User: An arginine on one helix of NDUFA2 from Blastocystis meets several residues of this nanobody at once. What surrounds it?

Target: MAWRYKLGKCLQEVRFLYCESSAGSKGVRDFIEKQYYSLKAMNPILPIIVRECDGTRAKVLARYDYNNMRELDLEDMTDKEVENCMKRLVEIGEVMPKCPTAIPRPESVV

Starting nanobody: EVQLVESGGGVVQPGGSLRLSCVASRINLSNRVIAWYRQTPGNQRDWLATIFELGLTDYADSVKGRFTVSRDNAKNTVYLQMNSLRPEDTALYYCRDLNTGYWGQGTLVTVSS

Structure prediction before any mutation:
């Protein structure tokens, strides 16, 4: 739960790529179906981009400050494994350098 | 071309321990997200453990407390320490680079009395 509120504080953009029909993308499709709305509601400023591309492997691309990127191949993962990967991408972002000119983030809600 | 090679598999009695190694050519594993999976005949590969940057780790419930994933940057190696092995742990074990999706070739672990 707590990592979901940190997504927009730690990342500048999240992009999911997946195939609408392949078995290998099922975990990403399920994760998006179950959690996209809540993640977007918790992080309204954060771009969460979902792109379907026929034949693509399932992937997530996390963009941090200074255009630091992390790409993870999510093919054949379950939605829980995808969730665990997302949690870890947020935790990595907590210690990444922050750029003052990056897209503004909320400082703290509380 | 990146190649991952697992080693350390073998035959062990129930309750025993093995340490698996995953080494890579042509890449530095220190900044890679490496996962361990296993596969029994006729089944899909099951996720076991992942090691991320900064030493963050995750484990499947079936192996938590028995298996430990670790990384030795000086040797460019990721390890899976397997303790308290059971016959149901018998499988072909793979490491996988989650940054690229590439798999190793696998190392066989057999747990039998």
């Amino acid at each position: 739960m707590a990592w979901r509120y940190k997504l927009g504080k730690c990342l500048q953009e999240v992009r999911f790529l997946y195939c609408e029909s392949s078995a290998g993308s099922k975990g990403v499709r399920d994760f998006i179906e179950k959690q996209y709305y809540s993640l977007k509601a918790m992080n309204p400023i954060l771009p969460i981009i979902v792109r379907e591309c026929d034949g693509t492997r399932a992937k997530v691309l996390a963009r941090y400050d200074y255009n630091n990127m992390r790409e993870l191949d999510l093919e054949d993962m379950t939605d829980k494994e995808v969730e665990n990967c997302m949690k870890r991408l947020v935790e990595i972002g907590e210690v990444m350098p922050k750029c003052p000119t990056a897209i503004p983030r909320p400082e703290s809600v509380v | 071309e990146v190649q991952l090679v697992e080693s350390g598999g073998g035959v062990v009695q129930p309750g025993g321990s093995l340490r698996l190694s995953c080494v890579a050519s042509r890449i530095n594993l220190s900044n890679r997200v490496i996962a361990w999976y296993r596969q029994t005949p006729g089944n899909q590969r099951d996720w076991l453990a992942t090691i991320f940057e900064l030493g963050l780790t995750d484990y499947a419930d079936s192996v938590k407390g028995r298996f430990t994933v670790s990384r030795d940057n000086a040797k460019n190696t990721v390890y899976l320490q397997m303790n308290s092995l059971r016959p149901e742990d018998t499988a072909l074990y793979y490491c996988r680079d989650l940054n690229t999706g590439y798999w190793g070739q696998g190392t066989l672990v057999t747990v039998s009395s």

Advisor: That is the target's Arg88, numbering each chain sequentially rather than by an antibody scheme. In the binder's CDR2, Phe52 and Leu56 rest against it, the Thr57 backbone hydrogen-bonds to it and Asp58 forms a salt bridge with it. Binder Glu53 pairs with target Arg70, while CDR3 runs along the target from Glu71 to Met77. All structures and outcomes here are computed predictions, plausible but unmeasured.

User: With that design as the baseline, tell me whether F52N/L56K/L98V affects binding.

Advisor: It seems to: predicted binding weakens sharply, and the model finds no reliable pose. Two hydrophobic contacts with target Arg88 are exchanged for polar side chains, and CDR3 residue 98 is shortened beside target Met77. The edits' separate effects are unknown.

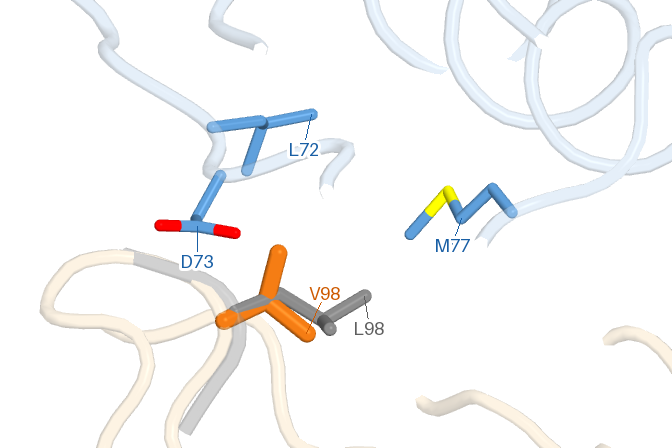
L98V near target Leu72, Asp73 and Met77, overlaid on the baseline pose, with the old side chain gray, the new one orange and target residues blue. In every panel, a dashed line is a polar contact in that particular model; the description keeps to bonds found in a majority of the models.

User: Does F52L/L56S/R96Q make it a weaker binder?

Advisor: Yes, much weaker in the prediction, with no settled placement. In the baseline, CDR3's Arg96 forms a salt bridge with target Asp73, which neutral glutamine cannot do. The smaller residues at 52 and 56 may also cover target Arg88 less well.

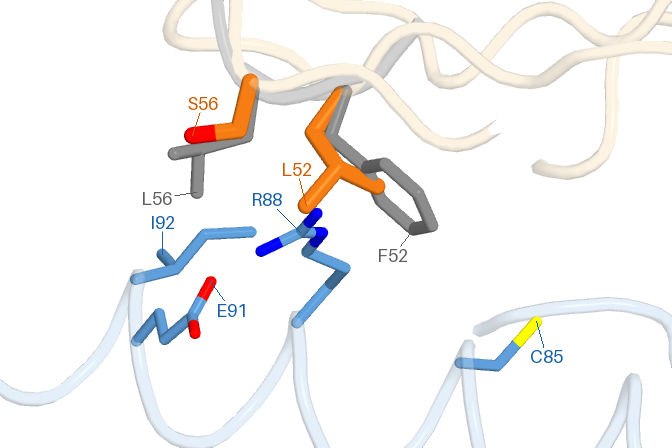
F52L and L56S near target Cys85 and Arg88, overlaid on the baseline pose.

User: Is E53P/T57I/L98V a better or a worse binder?

Advisor: A far worse one, as modelled, and its position is uncertain. Proline removes the charge that pairs binder Glu53 with target Arg70, and it constrains the CDR2 backbone. Either could contribute.

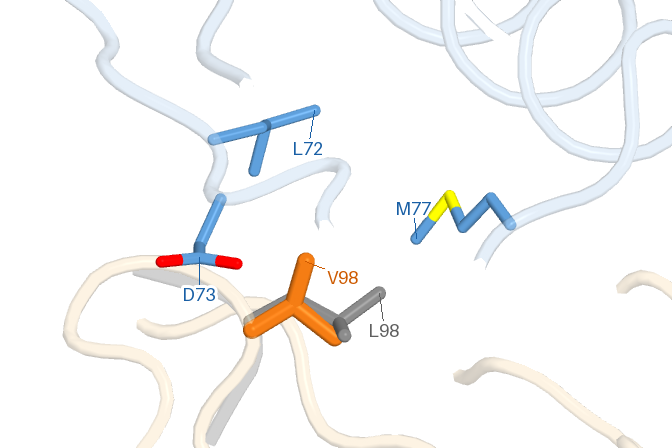
L98V near target Leu72, Asp73 and Met77, overlaid on the baseline pose.

User: Does E53I/L98V/T100S affect binding?

Advisor: Apparently so: computed binding falls steeply, leaving no trustworthy pose. Isoleucine could preserve Glu53's contact with target Ile92, but not its salt bridge to Arg70. Binder Thr100 only grazes target Asp73, so it has little direct contact to lose.

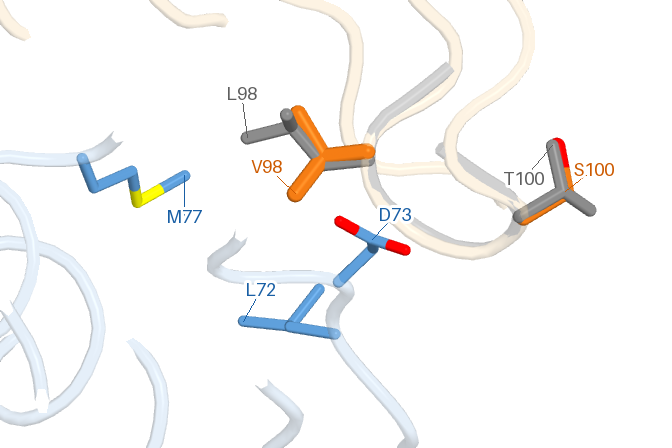
L98V and T100S near target Leu72, Asp73 and Met77, overlaid on the baseline pose.

User: Is binding weaker with E53V/L54A?

Advisor: Yes, far weaker by prediction, again without a convincing pose. Binder Leu54 only brushes target Ile92 and Val95, so the lost charge at 53 is the likelier cause, though this variant does not isolate it.

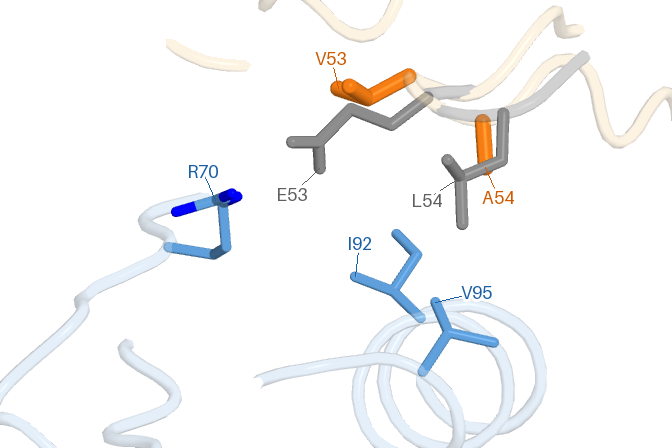
E53V and L54A near target Arg70, Ile92 and Val95, overlaid on the baseline pose.

User: For D58N/N99G, better or worse?

Advisor: Worse, the model suggests, and the binder sits differently. Asp58's salt bridge to target Arg88 gives way to a hydrogen bond from Asn58 to the target's Val95 backbone. Asn99's bond to the target's Glu71 backbone is gone, and Gly99 just skims Arg88. Losing two polar anchors may explain the shift.

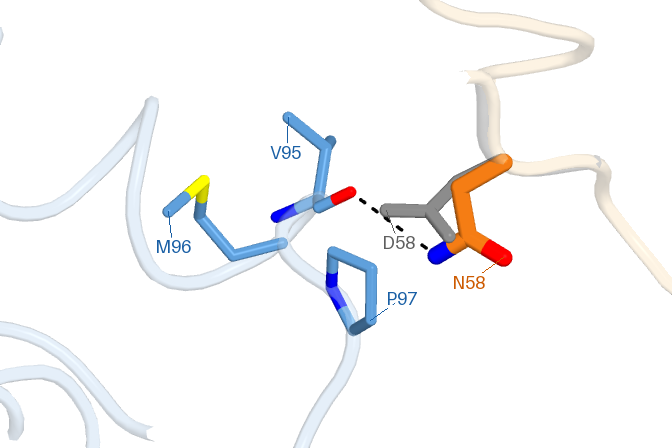
D58N near target Val95, Met96 and Pro97, with the old binder overlaid on the new pose.

User: Tell me whether L56K/T57I/T100S changes binding.

Advisor: It seems to: predicted binding improves, and this becomes the baseline. Lys56 lies against target Arg88 as leucine did, despite their like charges. Ile57 makes no lasting contact, Ser100 still grazes target Asp73, and binder Leu54 now presses on target Ile92. That added packing may help, but the contacts don't clearly explain the gain.

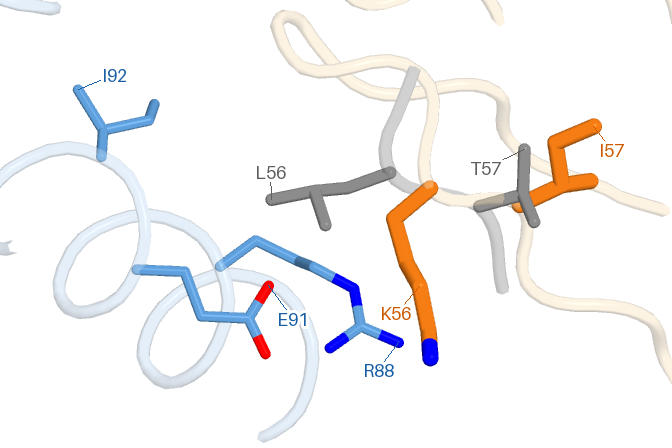
L56K and T57I near target Arg88, Glu91 and Ile92.

User: Does F52N/L98V weaken this baseline?

Advisor: Yes, greatly, according to the model. The binder adopts another pose, with Val98 against the target's Tyr37, Lys40 and Ala41 instead of Asp73 and Met77. Asn52 finds no steady partner, whereas Phe52 covered target Cys85 and Arg88. Here the original site may depend on that ring's bulk.

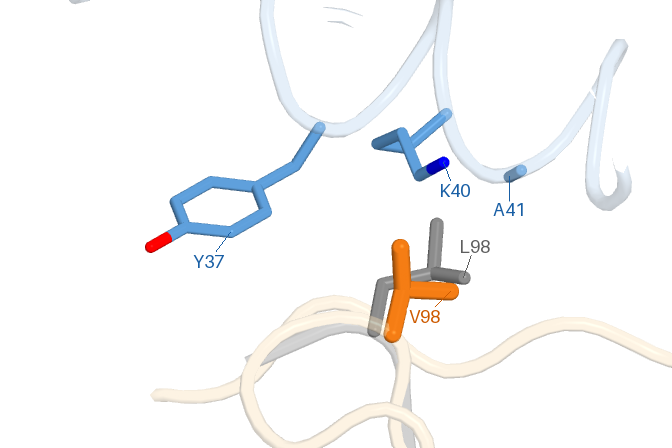
L98V near target Tyr37, Lys40 and Ala41, with the old binder overlaid on the new pose.

User: Does L98V/S100T give a better or a worse binder?

Advisor: A better one, as computed, and both edits carry forward. Val98 keeps the backbone hydrogen bond with target Asp73 and the contact with Met77, and adds packing on Leu72. Valine favors an extended backbone, which may suit pairing with this strand. The restored Thr100 remains peripheral. Elsewhere, binder Tyr37 gains a hydrogen bond to target Glu81, and Phe52 reaches target Asn84.

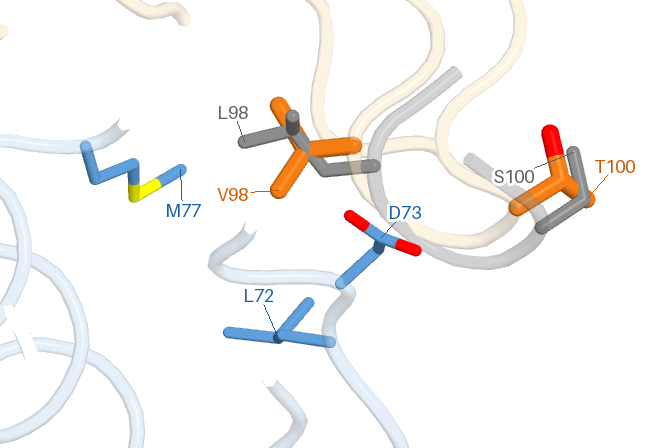
L98V and S100T near target Leu72, Asp73 and Met77.

User: Does E53I/K56L have any effect?

Advisor: A large one, it seems: predicted binding weakens and no dependable pose emerges. In the current baseline, Lys56 forms a salt bridge with target Glu91, so these hydrophobic replacements remove both that pair and Glu53's with target Arg70. Leucine at 56 works in the starting pose, which points more toward 53.

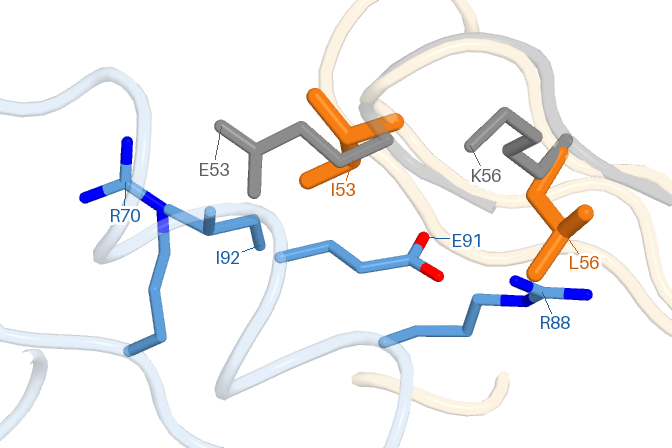
E53I and K56L near target Arg70, Arg88, Glu91 and Ile92, overlaid on the baseline pose.

User: Is K56S/T100I/G101T a weaker binder?

Advisor: Yes, it is expected to be much weaker, and the model cannot place it firmly. Serine lacks lysine's reach along target Arg88 and its charge for Glu91. Binder residues 100 and 101 hardly meet the target, though a branched residue replacing glycine could strain CDR3.

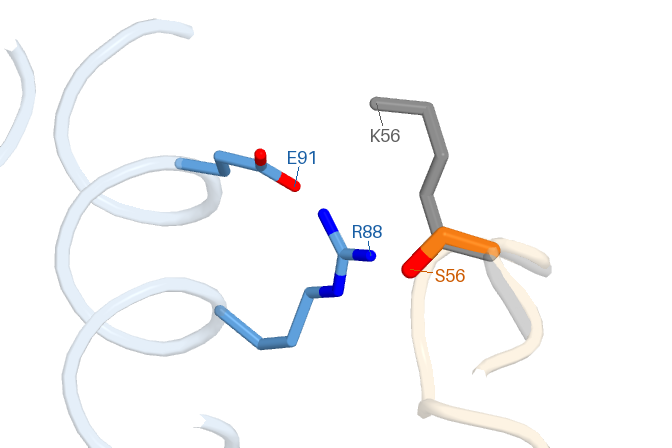
K56S near target Arg88 and Glu91, overlaid on the baseline pose.

User: Does L54I/D58E/T100S come out better or worse?

Advisor: Far worse in the prediction, with the pose unresolved, although all three edits are conservative. Glutamate keeps Asp58's charge, but its extra carbon may spoil the fit against target Asn84 and Arg88. Isoleucine changes the shape that Leu54 presents to target Ile92.

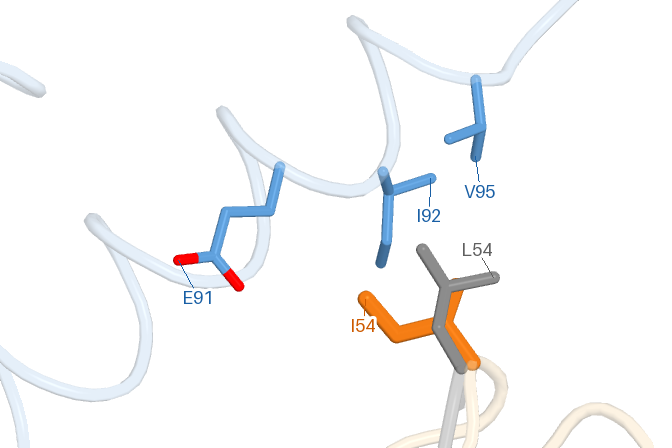
L54I near target Glu91, Ile92 and Val95.

User: Tell me whether R96L/N99G affects binding.

Advisor: It appears to: modelled binding drops heavily, with no reliable arrangement. Leucine avoids Arg96's proximity to the like-charged target Arg57, but its side chain can neither pair with target Asp73 nor hydrogen-bond to the Glu75 backbone. Glycine may also loosen CDR3, where Asn99 lightly touches the target strand.

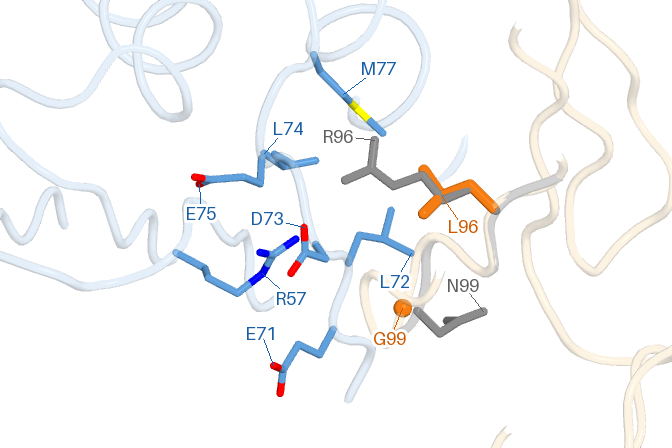
R96L and N99G near target Arg57, Glu71, Asp73 and Glu75, overlaid on the baseline pose.

User: Would I34M/N99D/T100S weaken it?

Advisor: Yes, severely, by prediction, and the docking is uncertain. Aspartate at 99 would bring negative charge near target Glu71 and Asp73, where repulsion is plausible. CDR1's Ile34 has no stable target contact, so any effect there is probably indirect.

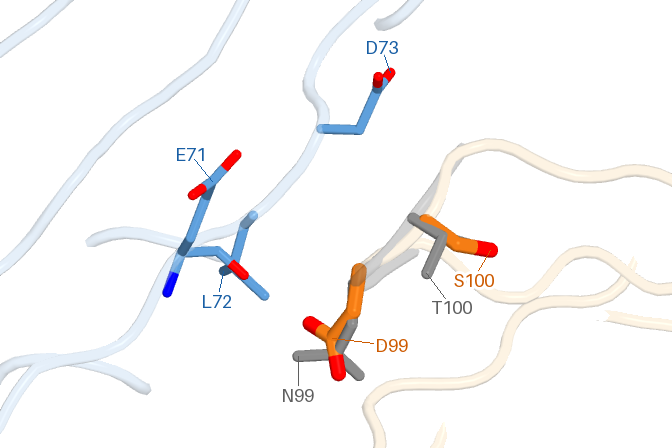
N99D and T100S near target Glu71, Leu72 and Asp73, overlaid on the baseline pose.

User: Is the binder better or worse with F52E/K56D/D58Y?

Advisor: Much worse, as computed, with no credible pose. Tyrosine cannot reproduce Asp58's salt bridge to target Arg88, and Phe52's ring leaves the target helix. The new acids at 52 and 56 might attract Arg88, but would also lie near the target's acidic Glu91.

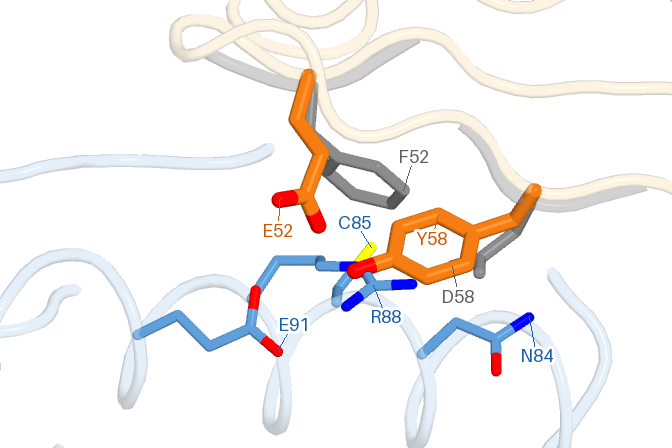
D58Y and F52E near target Asn84, Cys85, Arg88 and Glu91, overlaid on the baseline pose.

User: Does R32Y/V33M/F52N alter binding?

Advisor: It seems to: predicted binding improves, making this the baseline. In CDR1, Met33 keeps valine's contact with target Leu72 and extends to Arg88. Asn52 hydrogen-bonds to the target's Glu91 and Arg88 backbone, and lies against Arg88 and Ile92. Tyr32, like the arginine it replaces, has no steady contact.

Binder Asn31 also gains a hydrogen bond to target Arg70, while Glu53 stops packing on that residue and Leu54 leaves target Ile92. Since the earlier F52N variants fare badly, methionine may be filling space vacated by the ring, but no variant tests that alone.

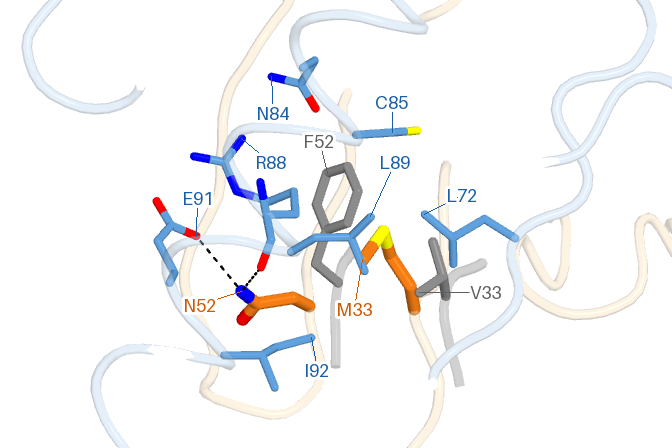
F52N and V33M near target Leu72, Arg88, Glu91 and Ile92.

User: Does R96K/N99K/G101Y make a weaker binder?

Advisor: Yes, a far weaker one in the model, lacking a clear pose. Lysine retains the charge, but probably cannot match Arg96's forked tip, which pairs with target Asp73 and bonds to the Asp73 and Glu75 backbones. Asn99's bond to the target's Glu71 backbone is also at risk, and tyrosine adds bulk near target Arg57.

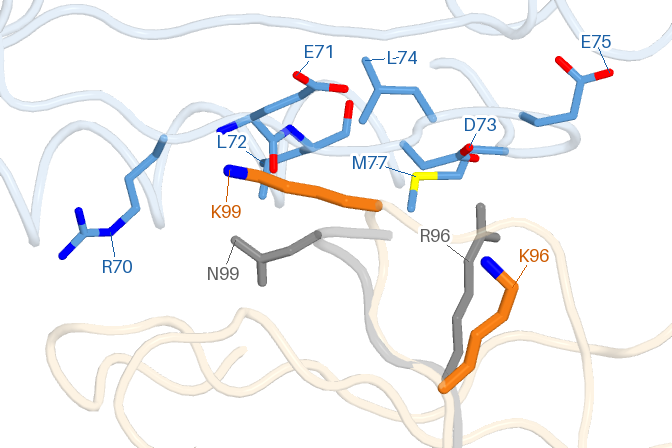
N99K and R96K near target Glu71, Asp73 and Glu75, overlaid on the baseline pose.

User: And T50A/N99E, better or worse?

Advisor: Far worse, the prediction says, with no firm placement. Glutamate's side chain cannot donate a hydrogen bond to the target's Glu71 backbone as Asn99 can, and it adds charge beside an acidic strand. CDR2's Thr50 only skims target Asn84 and Arg88, though it could support its neighbors.

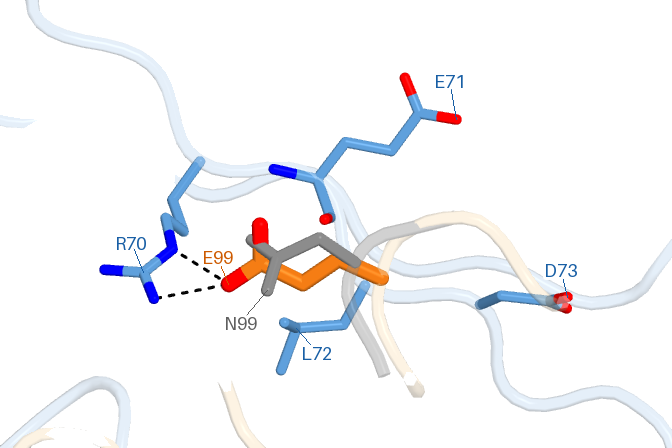
N99E near target Arg70, Glu71, Leu72 and Asp73.

User: Which design comes out best overall?

Advisor: The one carrying R32Y/V33M/F52N/L56K/T57I/L98V. It is predicted to bind far better than the start, with a confidently modelled interface.

Its sequence: EVQLVESGGGVVQPGGSLRLSCVASRINLSNYMIAWYRQTPGNQRDWLATINELGKIDYADSVKGRFTVSRDNAKNTVYLQMNSLRPEDTALYYCRDVNTGYWGQGTLVTVSS

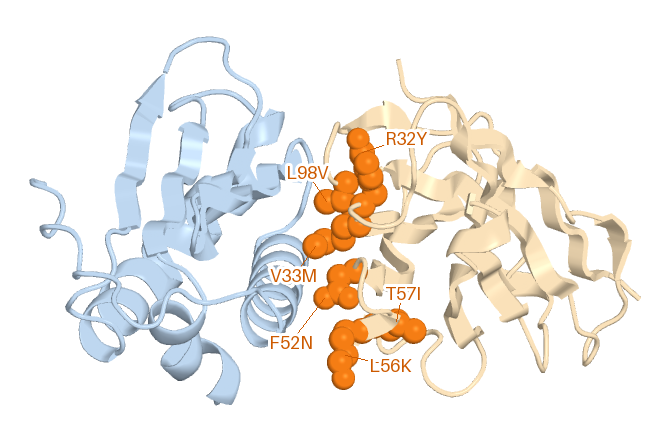
The whole final complex, with the target pale blue, the binder pale orange and side chains that differ from the start as orange spheres.

User: What does this target want from a binder?

Advisor: The predictions favor gripping the Arg88 helix and the neighboring strand together. On the helix, they favor a short acid, Asp58, paired with target Lys87 and Arg88, and a long Lys56 against target Glu91. Position 52 suits either an aromatic ring or, alongside Met33, a hydrogen-bonding asparagine. Binder Leu54 covers target Val95, while framework Tyr37 and Trp47 meet target Glu81.

On the strand, they favor Glu53 and Asn31 at target Arg70, hydrophobic Met33 and Val98 on target Leu72, and Arg96 at target Asp73. Val98's backbone and the neutral amide of Asn99 hydrogen-bond to the strand's backbone.

They disfavor removing the acid at 53, adding charge at 99, shortening 56, and replacing Asp58 or Arg96, even with the same charge. Every variant changes several residues, so these preferences are inferred from combinations.